# Substitutions in a nanobody against ribosomal protein L22

The target was a protein annotated as 60S ribosomal protein L22, from a Candidatus Helarchaeota archaeon. The site comprised an acidic helix face, neighbouring strands with exposed hydrophobic side chains, and the surrounding loops. All structures and binding outcomes described here were predicted computationally, not measured.

Target sequence: MAEDSERDVSVSYVIDADHLTWVEDRLVDELGTFVEERLPAGSVVDRSGKNVLIGFTENRINKRQLKTFLKKFLHKFEIKEKFRVISTADEEFKIQKRKGLDFREL

Starting binder, a 116-residue nanobody: EVQLVESGGGLVQAGGSLGLSCSASGLTVSSSANGWYRQAPGKQREFVARIGSRSYPKYADTVKGRFTISRDNAKNTVYLQMNSLKPEDTAVYYCSSYTIGRPEYWGQGTLVTVSS

This is the structural model for those sequences.
């Protein structure tokens, strides 16, 4: 353990939800709510522009668990045929629009 | 500076009710996640309830159905309504506020004693 000190609640994960806004801006807020409901106590979820930011004061979840929540979000909102979850960095995901949709009516 | 001030603690008989308040200054509760925690003598501080800036309240299993967290944005105050109190609820209750990019803030606590 590093030495304990009072620190700002840092961003643990970033979810780039820019492509969700191409369908509807409020989906970014729905994503934030969906994720927050499934996170442990002491978690905080915030929206910054088109990103969803996640921080923890206590217990955190690992990246695999978060990816699972994001896939469940896509399933619940019936948009997994339009989007996929991509890991873009150690602590970052993107909800990316699937390229094949350009030929089909959105 | 940021201050969180709890009030409303006191002595109450088992089965009774008590409402706690957490008044905030130096931060805006509507844009924060706000929580209540409690610490009984000789025990670790434990989570009681949380209200996020955008999501539904979340509760510890031990208080579900009995406690209700709420927020009044106009008064910049977070509340904890405690019903059907049990001796096991005796503790110092702390409110906290946390937002990405700022320290986690805590109040000084308010003592709740539930007599049998």
């Amino acid at each position: 353990m590093a030495e304990d000190s009072e620190r700002d609640v840092s961003v643990s994960y970033v979810i780039d939800a820019d492509h969700l806004t191409w369908v509807e801006d409020r989906l970014v807020d729905e994503l934030g709510t969906f994720v927050e409901e499934r996170l442990p106590a002491g978690s905080v979820v915030d929206r910054s522009g088109k990103n969803v930011l996640i921080g923890f004061t206590e217990n955190r979840i690992n990246k695999r668990q978060l990816k699972t929540f994001l896939k469940k979000f896509l399933h619940k909102f019936e948009i997994k045929e339009k989007f996929r979850v991509i890991s873009t960095a150690d602590e970052e995901f993107k909800i990316q629009k699937r390229k094949g949709l350009d030929f089909r009516e959105l | 500076e940021v201050q969180l001030v709890e009030s409303g603690g006191g002595l109450v008989q088992a089965g009774g009710s008590l409402g706690l308040s957490c008044s905030a200054s130096g931060l805006t509760v509507s844009s924060s996640a706000n929580g209540w925690y409690r610490q009984a003598p000789g025990k670790q501080r434990e989570f009681v309830a949380r209200i996020g800036s955008r999501s539904y309240p979340k509760y510890a299993d031990t208080v579900k159905g009995r406690f209700t967290i709420s927020r009044d944005n106009a008064k910049n105050t977070v509340y904890l309504q405690m019903n059907s109190l049990k001796p096991e609820d005796t503790a110092v209750y702390y409110c906290s506020s946390y937002t990405i990019g700022r320290p986690e803030y805590w109040g000084q606590g308010t003592l709740v004693t539930v007599s049998s």

Numbering ran sequentially along each chain, with no antibody scheme. Initially, the binder's CDR2 loop met the target helix around D29 and E36, while CDR3 covered the strands around target V44 and L53. Each variant was made from the best design so far, the baseline, and compared with it.

## Y to D at position 56, E to F at position 104

Binder Y56 grazed target E37, and binder E104 rested against target T57. The predicted consequence of the two substitutions was greatly weakened binding. No reliable pose emerged. Aspartate may have been repelled by the acidic helix, but neither substitution was tested alone.

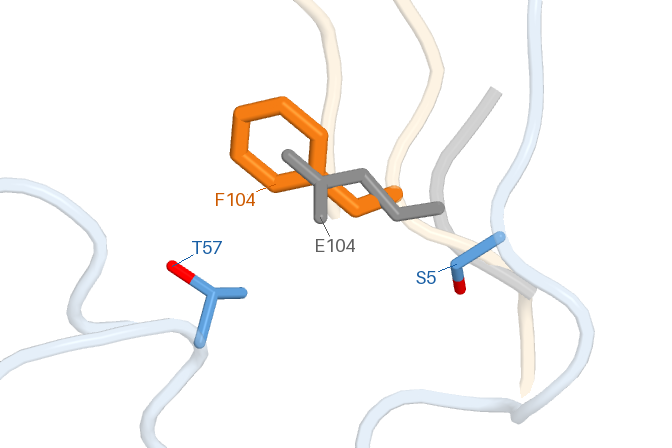
E to F at position 104 beside target S5 and T57, with the old side chain gray, the new one orange and target residues blue. Each close-up shows one of several predicted models, with close polar atoms joined by dashes; a bond that most other predictions lack is treated as absent in the text.

## Y to E at position 98

Binder Y98 lay against target G42 and T57. With glutamate introduced, the computed affinity fell steeply, and the binder could not be placed with confidence. The ring probably supplied a broad packing surface that a flexible, charged side chain could not replace.

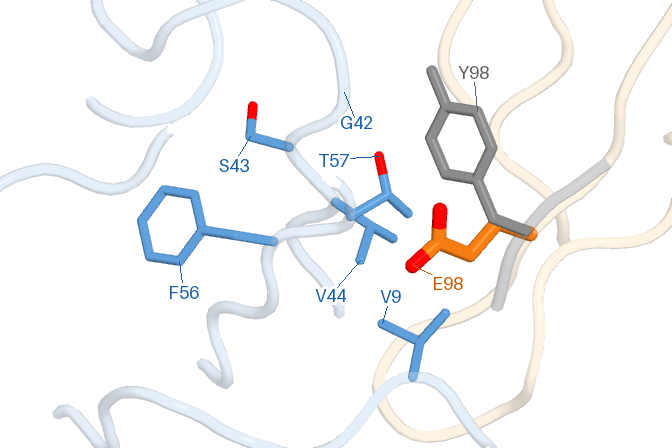
Y to E at position 98, overlaid on the earlier pose, near target G42, V44 and T57.

## I to Y at position 100

Binder I100 sat on a largely hydrophobic patch formed by target V44, L53, I54 and G55. Tyrosine rendered the binder far less potent in its predicted binding. The pose became uncertain, perhaps because the long, rigid ring did not fit where isoleucine had.

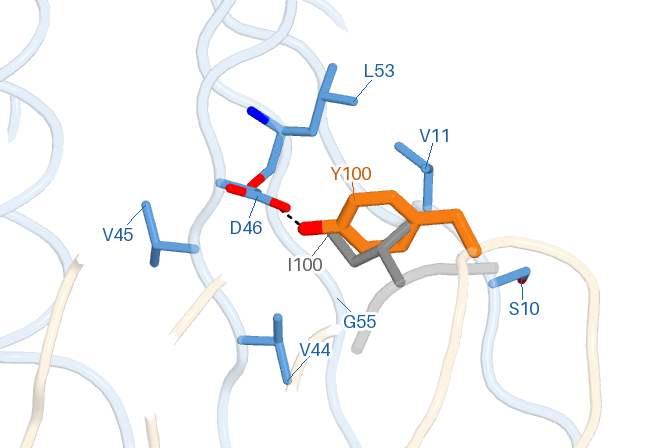
I to Y at position 100, with target V44, L53 and G55.

## R to P at position 54

Binder R54 formed a salt bridge with target D29 and leaned on target G32. By the model's reckoning, the proline variant was a much weaker binder than the baseline, with no dependable pose. Proline could not form the salt bridge, and its constrained backbone may also have distorted CDR2.

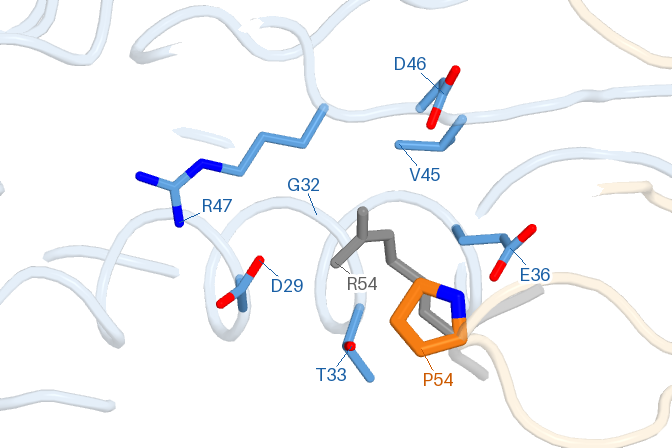
R to P at position 54, overlaid on the earlier pose, near target D29, G32 and E36.

## T to I at position 99, I to T at position 100

Binder T99 only brushed target V9, while binder I100 covered the hydrophobic patch. After both substitutions, the binder was expected to bind far more loosely. Its placement was unresolved. A smaller, polar residue on the patch was a plausible cause, though the change at 99 could have contributed.

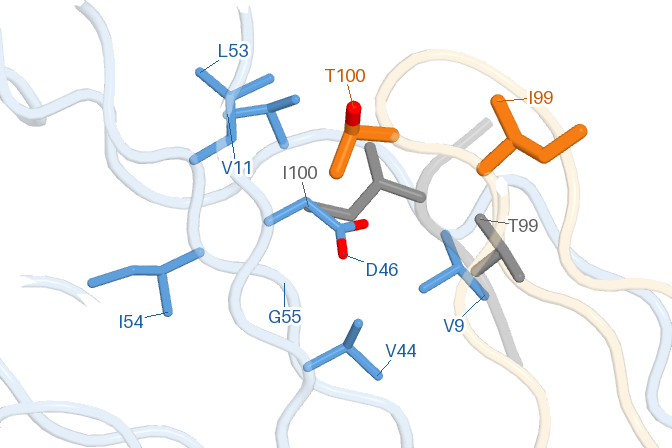
T to I at position 99 and I to T at position 100, with target V9, V44 and L53.

## R to T at position 50

Binder R50 hydrogen-bonded to the backbone and side chain of target S43. In terms of predicted binding, threonine made the binder far superior to the baseline, and it was carried forward.

T50 itself scarcely reached target A41 and G42, but nearby contacts rearranged. The backbones of binder S53 and R54 gained hydrogen bonds to target E36, and S53 also bonded to the backbone of target V45. Binder S55 lost its side-chain contacts with E36, and binder A33 its packing against target V44. Removing the long arginine probably let CDR2 settle more favorably.

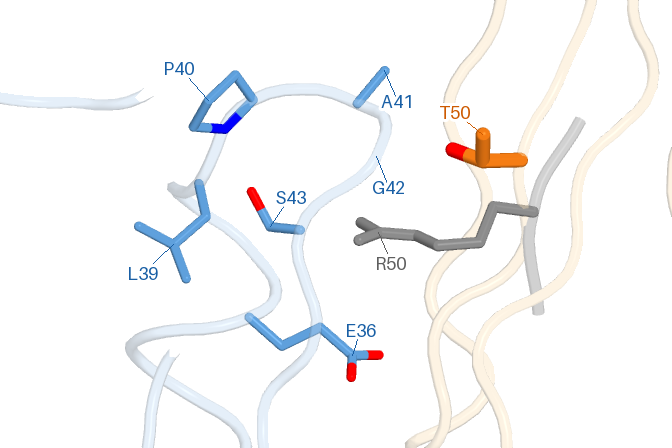
R to T at position 50, with target E36, A41, G42 and S43.

## I to L at position 100

Binder I100 still covered target V44, L53, I54 and G55. The modelled consequence of leucine was preserved binding, and the baseline kept isoleucine. L100 touched target V11, V44 and L53, suggesting that the patch accepted either shape of a medium-sized aliphatic side chain.

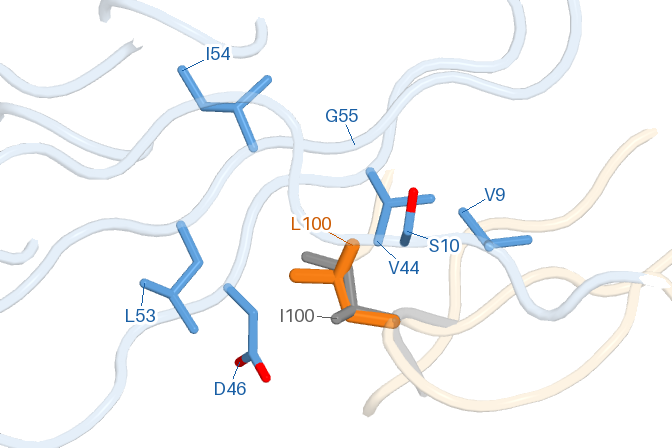
I to L at position 100, with target V44, L53, I54 and G55.

## Y to K at position 56

Binder Y56 now lay against target E36 and E37, its backbone hydrogen-bonded to E36. With lysine introduced, the predicted affinity fell.

K56 found no lasting partner despite the nearby acids. Binder S55 picked up contacts with target E36 and E37, but binder S53 lost its backbone bond to E36. Complementary charge apparently did not compensate for disturbing the loop.

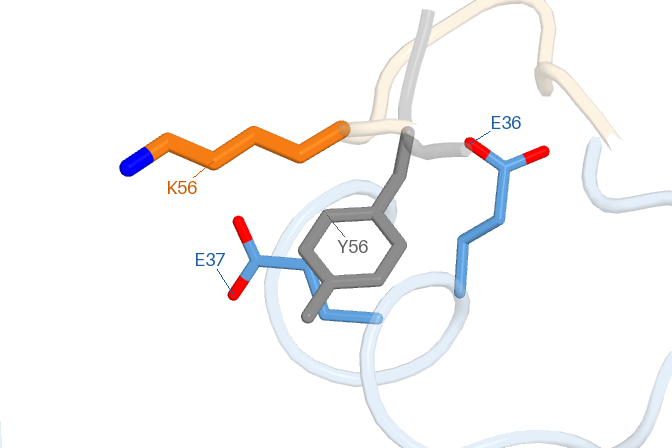
Y to K at position 56, beside target E36 and E37.

## K to V at position 58

Binder K58 hydrogen-bonded to the backbone of target E36 and L39. After the change to valine, the binder was predicted to bind much more loosely. V58 merely skimmed target E37. It presumably lacked both the reach and the donor group to engage the carbonyls at the end of the helix.

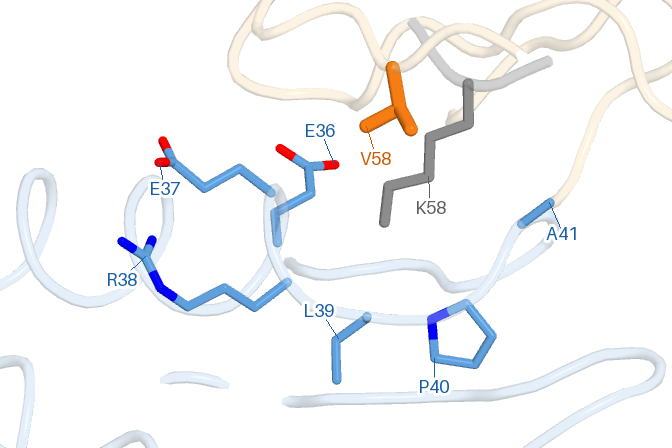
K to V at position 58, with target E36, E37 and L39.

## R to F at position 54, Y to S at position 56

Binder R54 bonded to the backbone of target D29 and lay along G32, T33 and E36, while binder Y56 rested on target E36 and E37. By the model's reckoning, this variant was a stronger binder, and it became the baseline.

F54 spread across target D29, G32, T33, E36, V45 and D46. S56 retained the packing at its position and added a side-chain hydrogen bond to E36, and both residues kept their backbone bonds to that glutamate. Binder A33 and K58 gained packing against target V44 and P40, respectively, while binder I100 left target G55. The ring spanning helix and strand, the new hydrogen bond, or both may have helped.

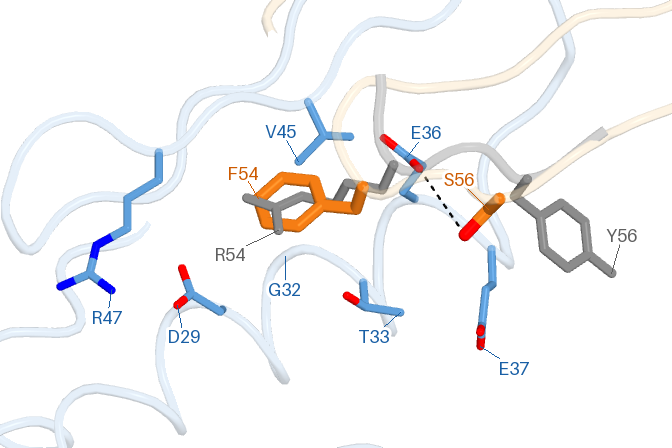
R to F at position 54 and Y to S at position 56, with target D29, G32, E36, E37 and V45.

## S to I at position 53

Binder S53 bonded through its hydroxyl to the backbone of target V45, and through its own backbone to target E36. For binding the target, isoleucine was predicted to be superior, and it joined the baseline.

I53 kept the E36 bond and nestled against target V44 and D46, while binder I100 regained target G55. Nonpolar packing on this strand was apparently worth more than the hydroxyl's bond.

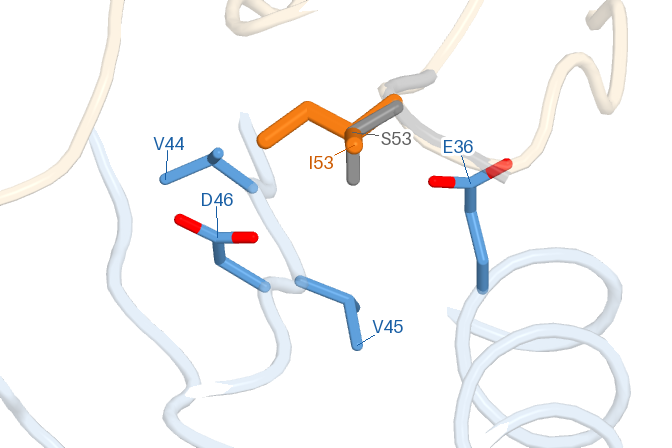
S to I at position 53, with target E36, V44, V45 and D46.

## S to P at position 56, Y to P at position 105

Binder S56 held target E36 through backbone and side chain, whereas binder Y105 hardly met target D4. The computed consequence of the prolines was severely weakened binding, with no trustworthy pose. Proline at 56 lacked the amide hydrogen and hydroxyl needed to bond to E36, a likely cause, although position 105 could have shared the blame.

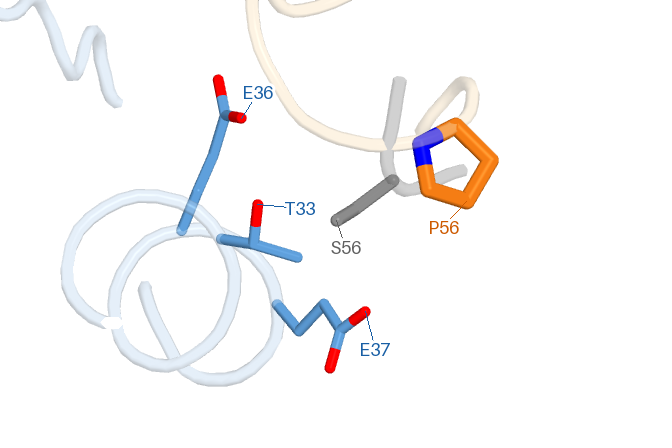
S to P at position 56, with target T33, E36 and E37.

## G to E at position 52

Binder G52 made only glancing contact with target E36. With glutamate introduced, the modelled affinity dropped sharply. No convincing pose was found. There may have been little room for a side chain here, particularly an acidic one next to E36.

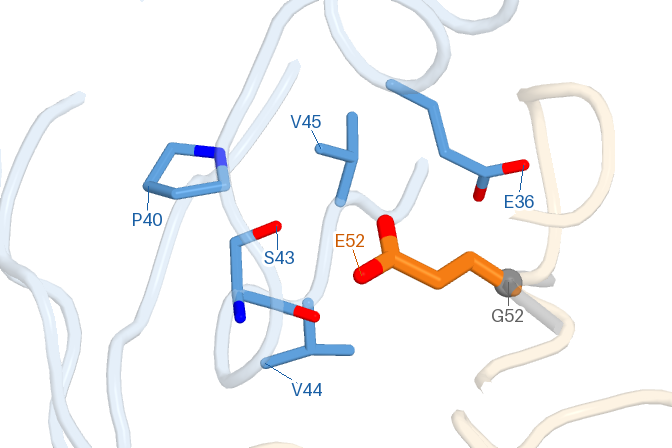
G to E at position 52, overlaid on the earlier pose, near target E36, S43 and V44.

## F to L at position 54, T to H at position 99

Binder F54 spanned the target's helix and strand, while binder T99 lightly touched target V9, V44 and D46. Together, the substitutions rendered the binder much less potent in the prediction.

H99 gained a hydrogen bond to target D46, but L54 no longer reached target D29, V45 or D46, and binder A33 and I53 both came off target V44. The lost packing probably outweighed the new bond, though histidine may have carried its own cost.

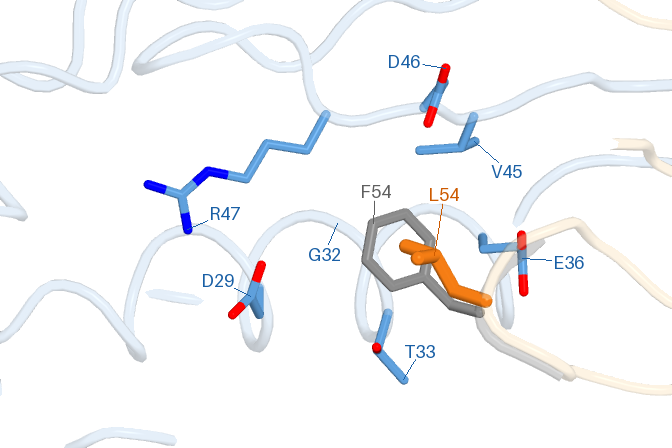
F to L at position 54, with target D29, G32, T33, E36, V45 and D46.

## F to L at position 54, E to N at position 104

Binder F54 again started from its broad footing, and binder E104 lay against target T57. As the model reckoned it, this variant bound more weakly than the baseline.

L54 kept only target G32 and E36, and N104 just brushed target S5, R7 and T57. Binder Y37 gained packing against target E58, but binder A33 and I53 lost target V44, and binder I100 lost target I54. Similar losses in both leucine variants suggested that the ring mattered, although neither isolated it.

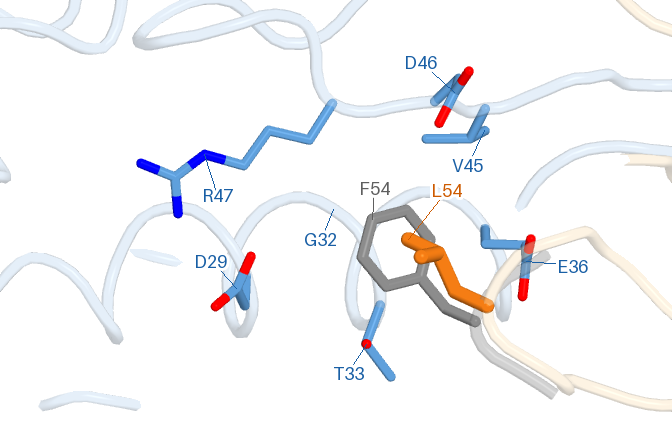
F to L at position 54, shown against target G32, E36 and their neighbours.

## Y to F at position 105

Binder Y105 sat at the margin, in faint contact with target D4. After the change to phenylalanine, the binder was expected to bind about as before, and tyrosine stayed. F105 made no persistent target contact, so the hydroxyl probably contributed little.

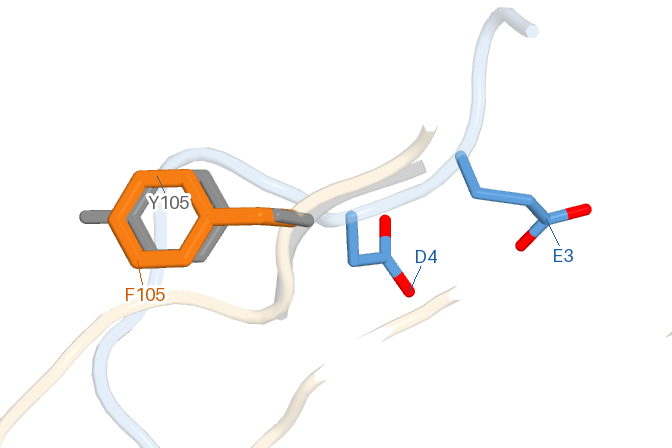
Y to F at position 105, near target E3 and D4.

## G to W at position 101

Binder G101 shared a backbone-to-backbone hydrogen bond with target V9. In terms of modelled binding, tryptophan made the binder inferior to the baseline.

W101 reached target L53, but the bonds from binder positions 101 and 102 to V9 disappeared, as did the contact of binder I100 with target G55. Accommodating the indole probably pulled CDR3 out of its backbone pairing.

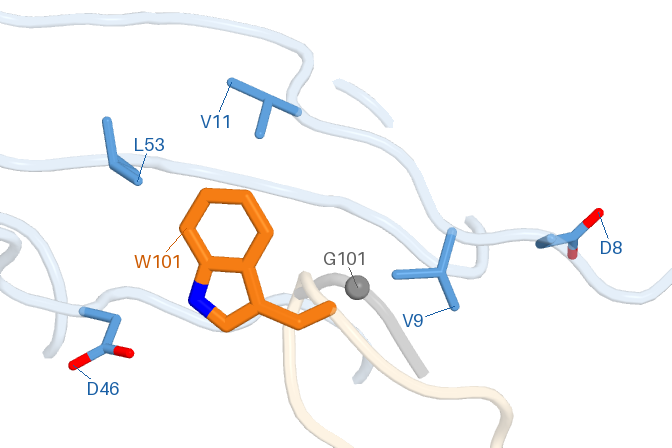
G to W at position 101, with target V9, V11 and L53.

## T to S at position 50

Binder T50 only grazed target A41. Serine rendered the binder neither more nor less potent in predicted binding, so threonine remained. S50 had no stable target contact, consistent with the earlier gain having come from removing arginine's bulk or charge.

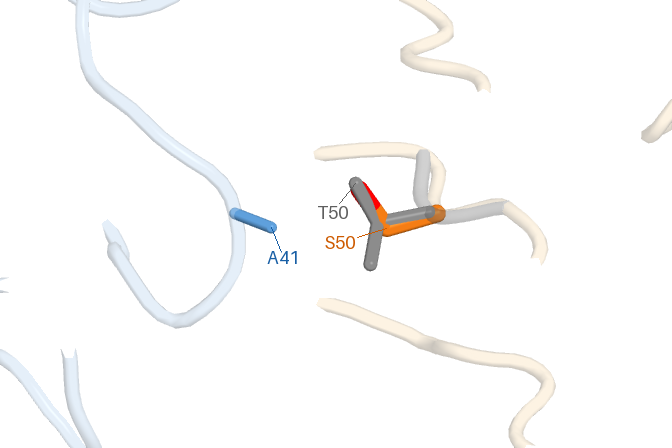
T to S at position 50, near target A41.

## What the target wanted from a binder

The best design carried R to T at position 50, S to I at position 53, R to F at position 54 and Y to S at position 56. It was predicted to bind far better than the starting nanobody, with a confidently modelled interface.

Its sequence: EVQLVESGGGLVQAGGSLGLSCSASGLTVSSSANGWYRQAPGKQREFVATIGIFSSPKYADTVKGRFTISRDNAKNTVYLQMNSLKPEDTAVYYCSSYTIGRPEYWGQGTLVTVSS

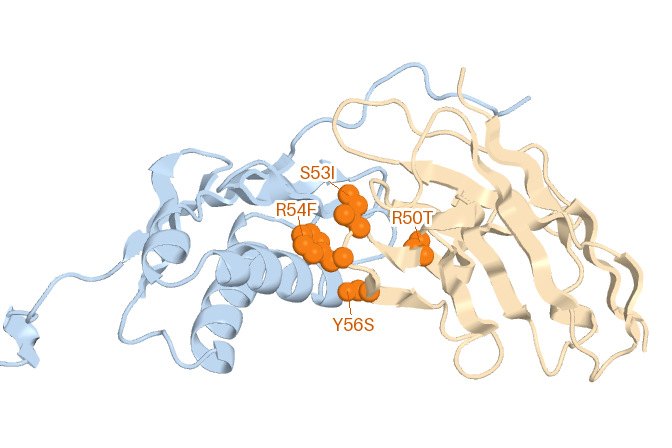
The whole final complex, with the target pale blue, the binder pale orange and side chains differing from the start as orange spheres.

In CDR2, the predictions favored a backbone that gathered around target E36, with hydrogen bonds from binder positions 53 to 56. They favored a small residue at 50, glycine at 52, isoleucine at 53 against target V44, and phenylalanine at 54 together with serine at 56. Position 58 was best served by lysine, a long donor reaching the target backbone.

In CDR3, they favored tyrosine at 98, isoleucine or leucine at 100 on the hydrophobic patch, and glycine at 101, which preserved the backbone pairing with target V9. Binder A33, Y37, F47 and E104 completed the interface.

The predictions argued against proline in the E36-binding loop, glutamate at 52 or 98, lysine at 56, and large aromatics at 100 or 101. Although the site was acidic, close fit and backbone hydrogen bonds appeared to count for more than added positive charge.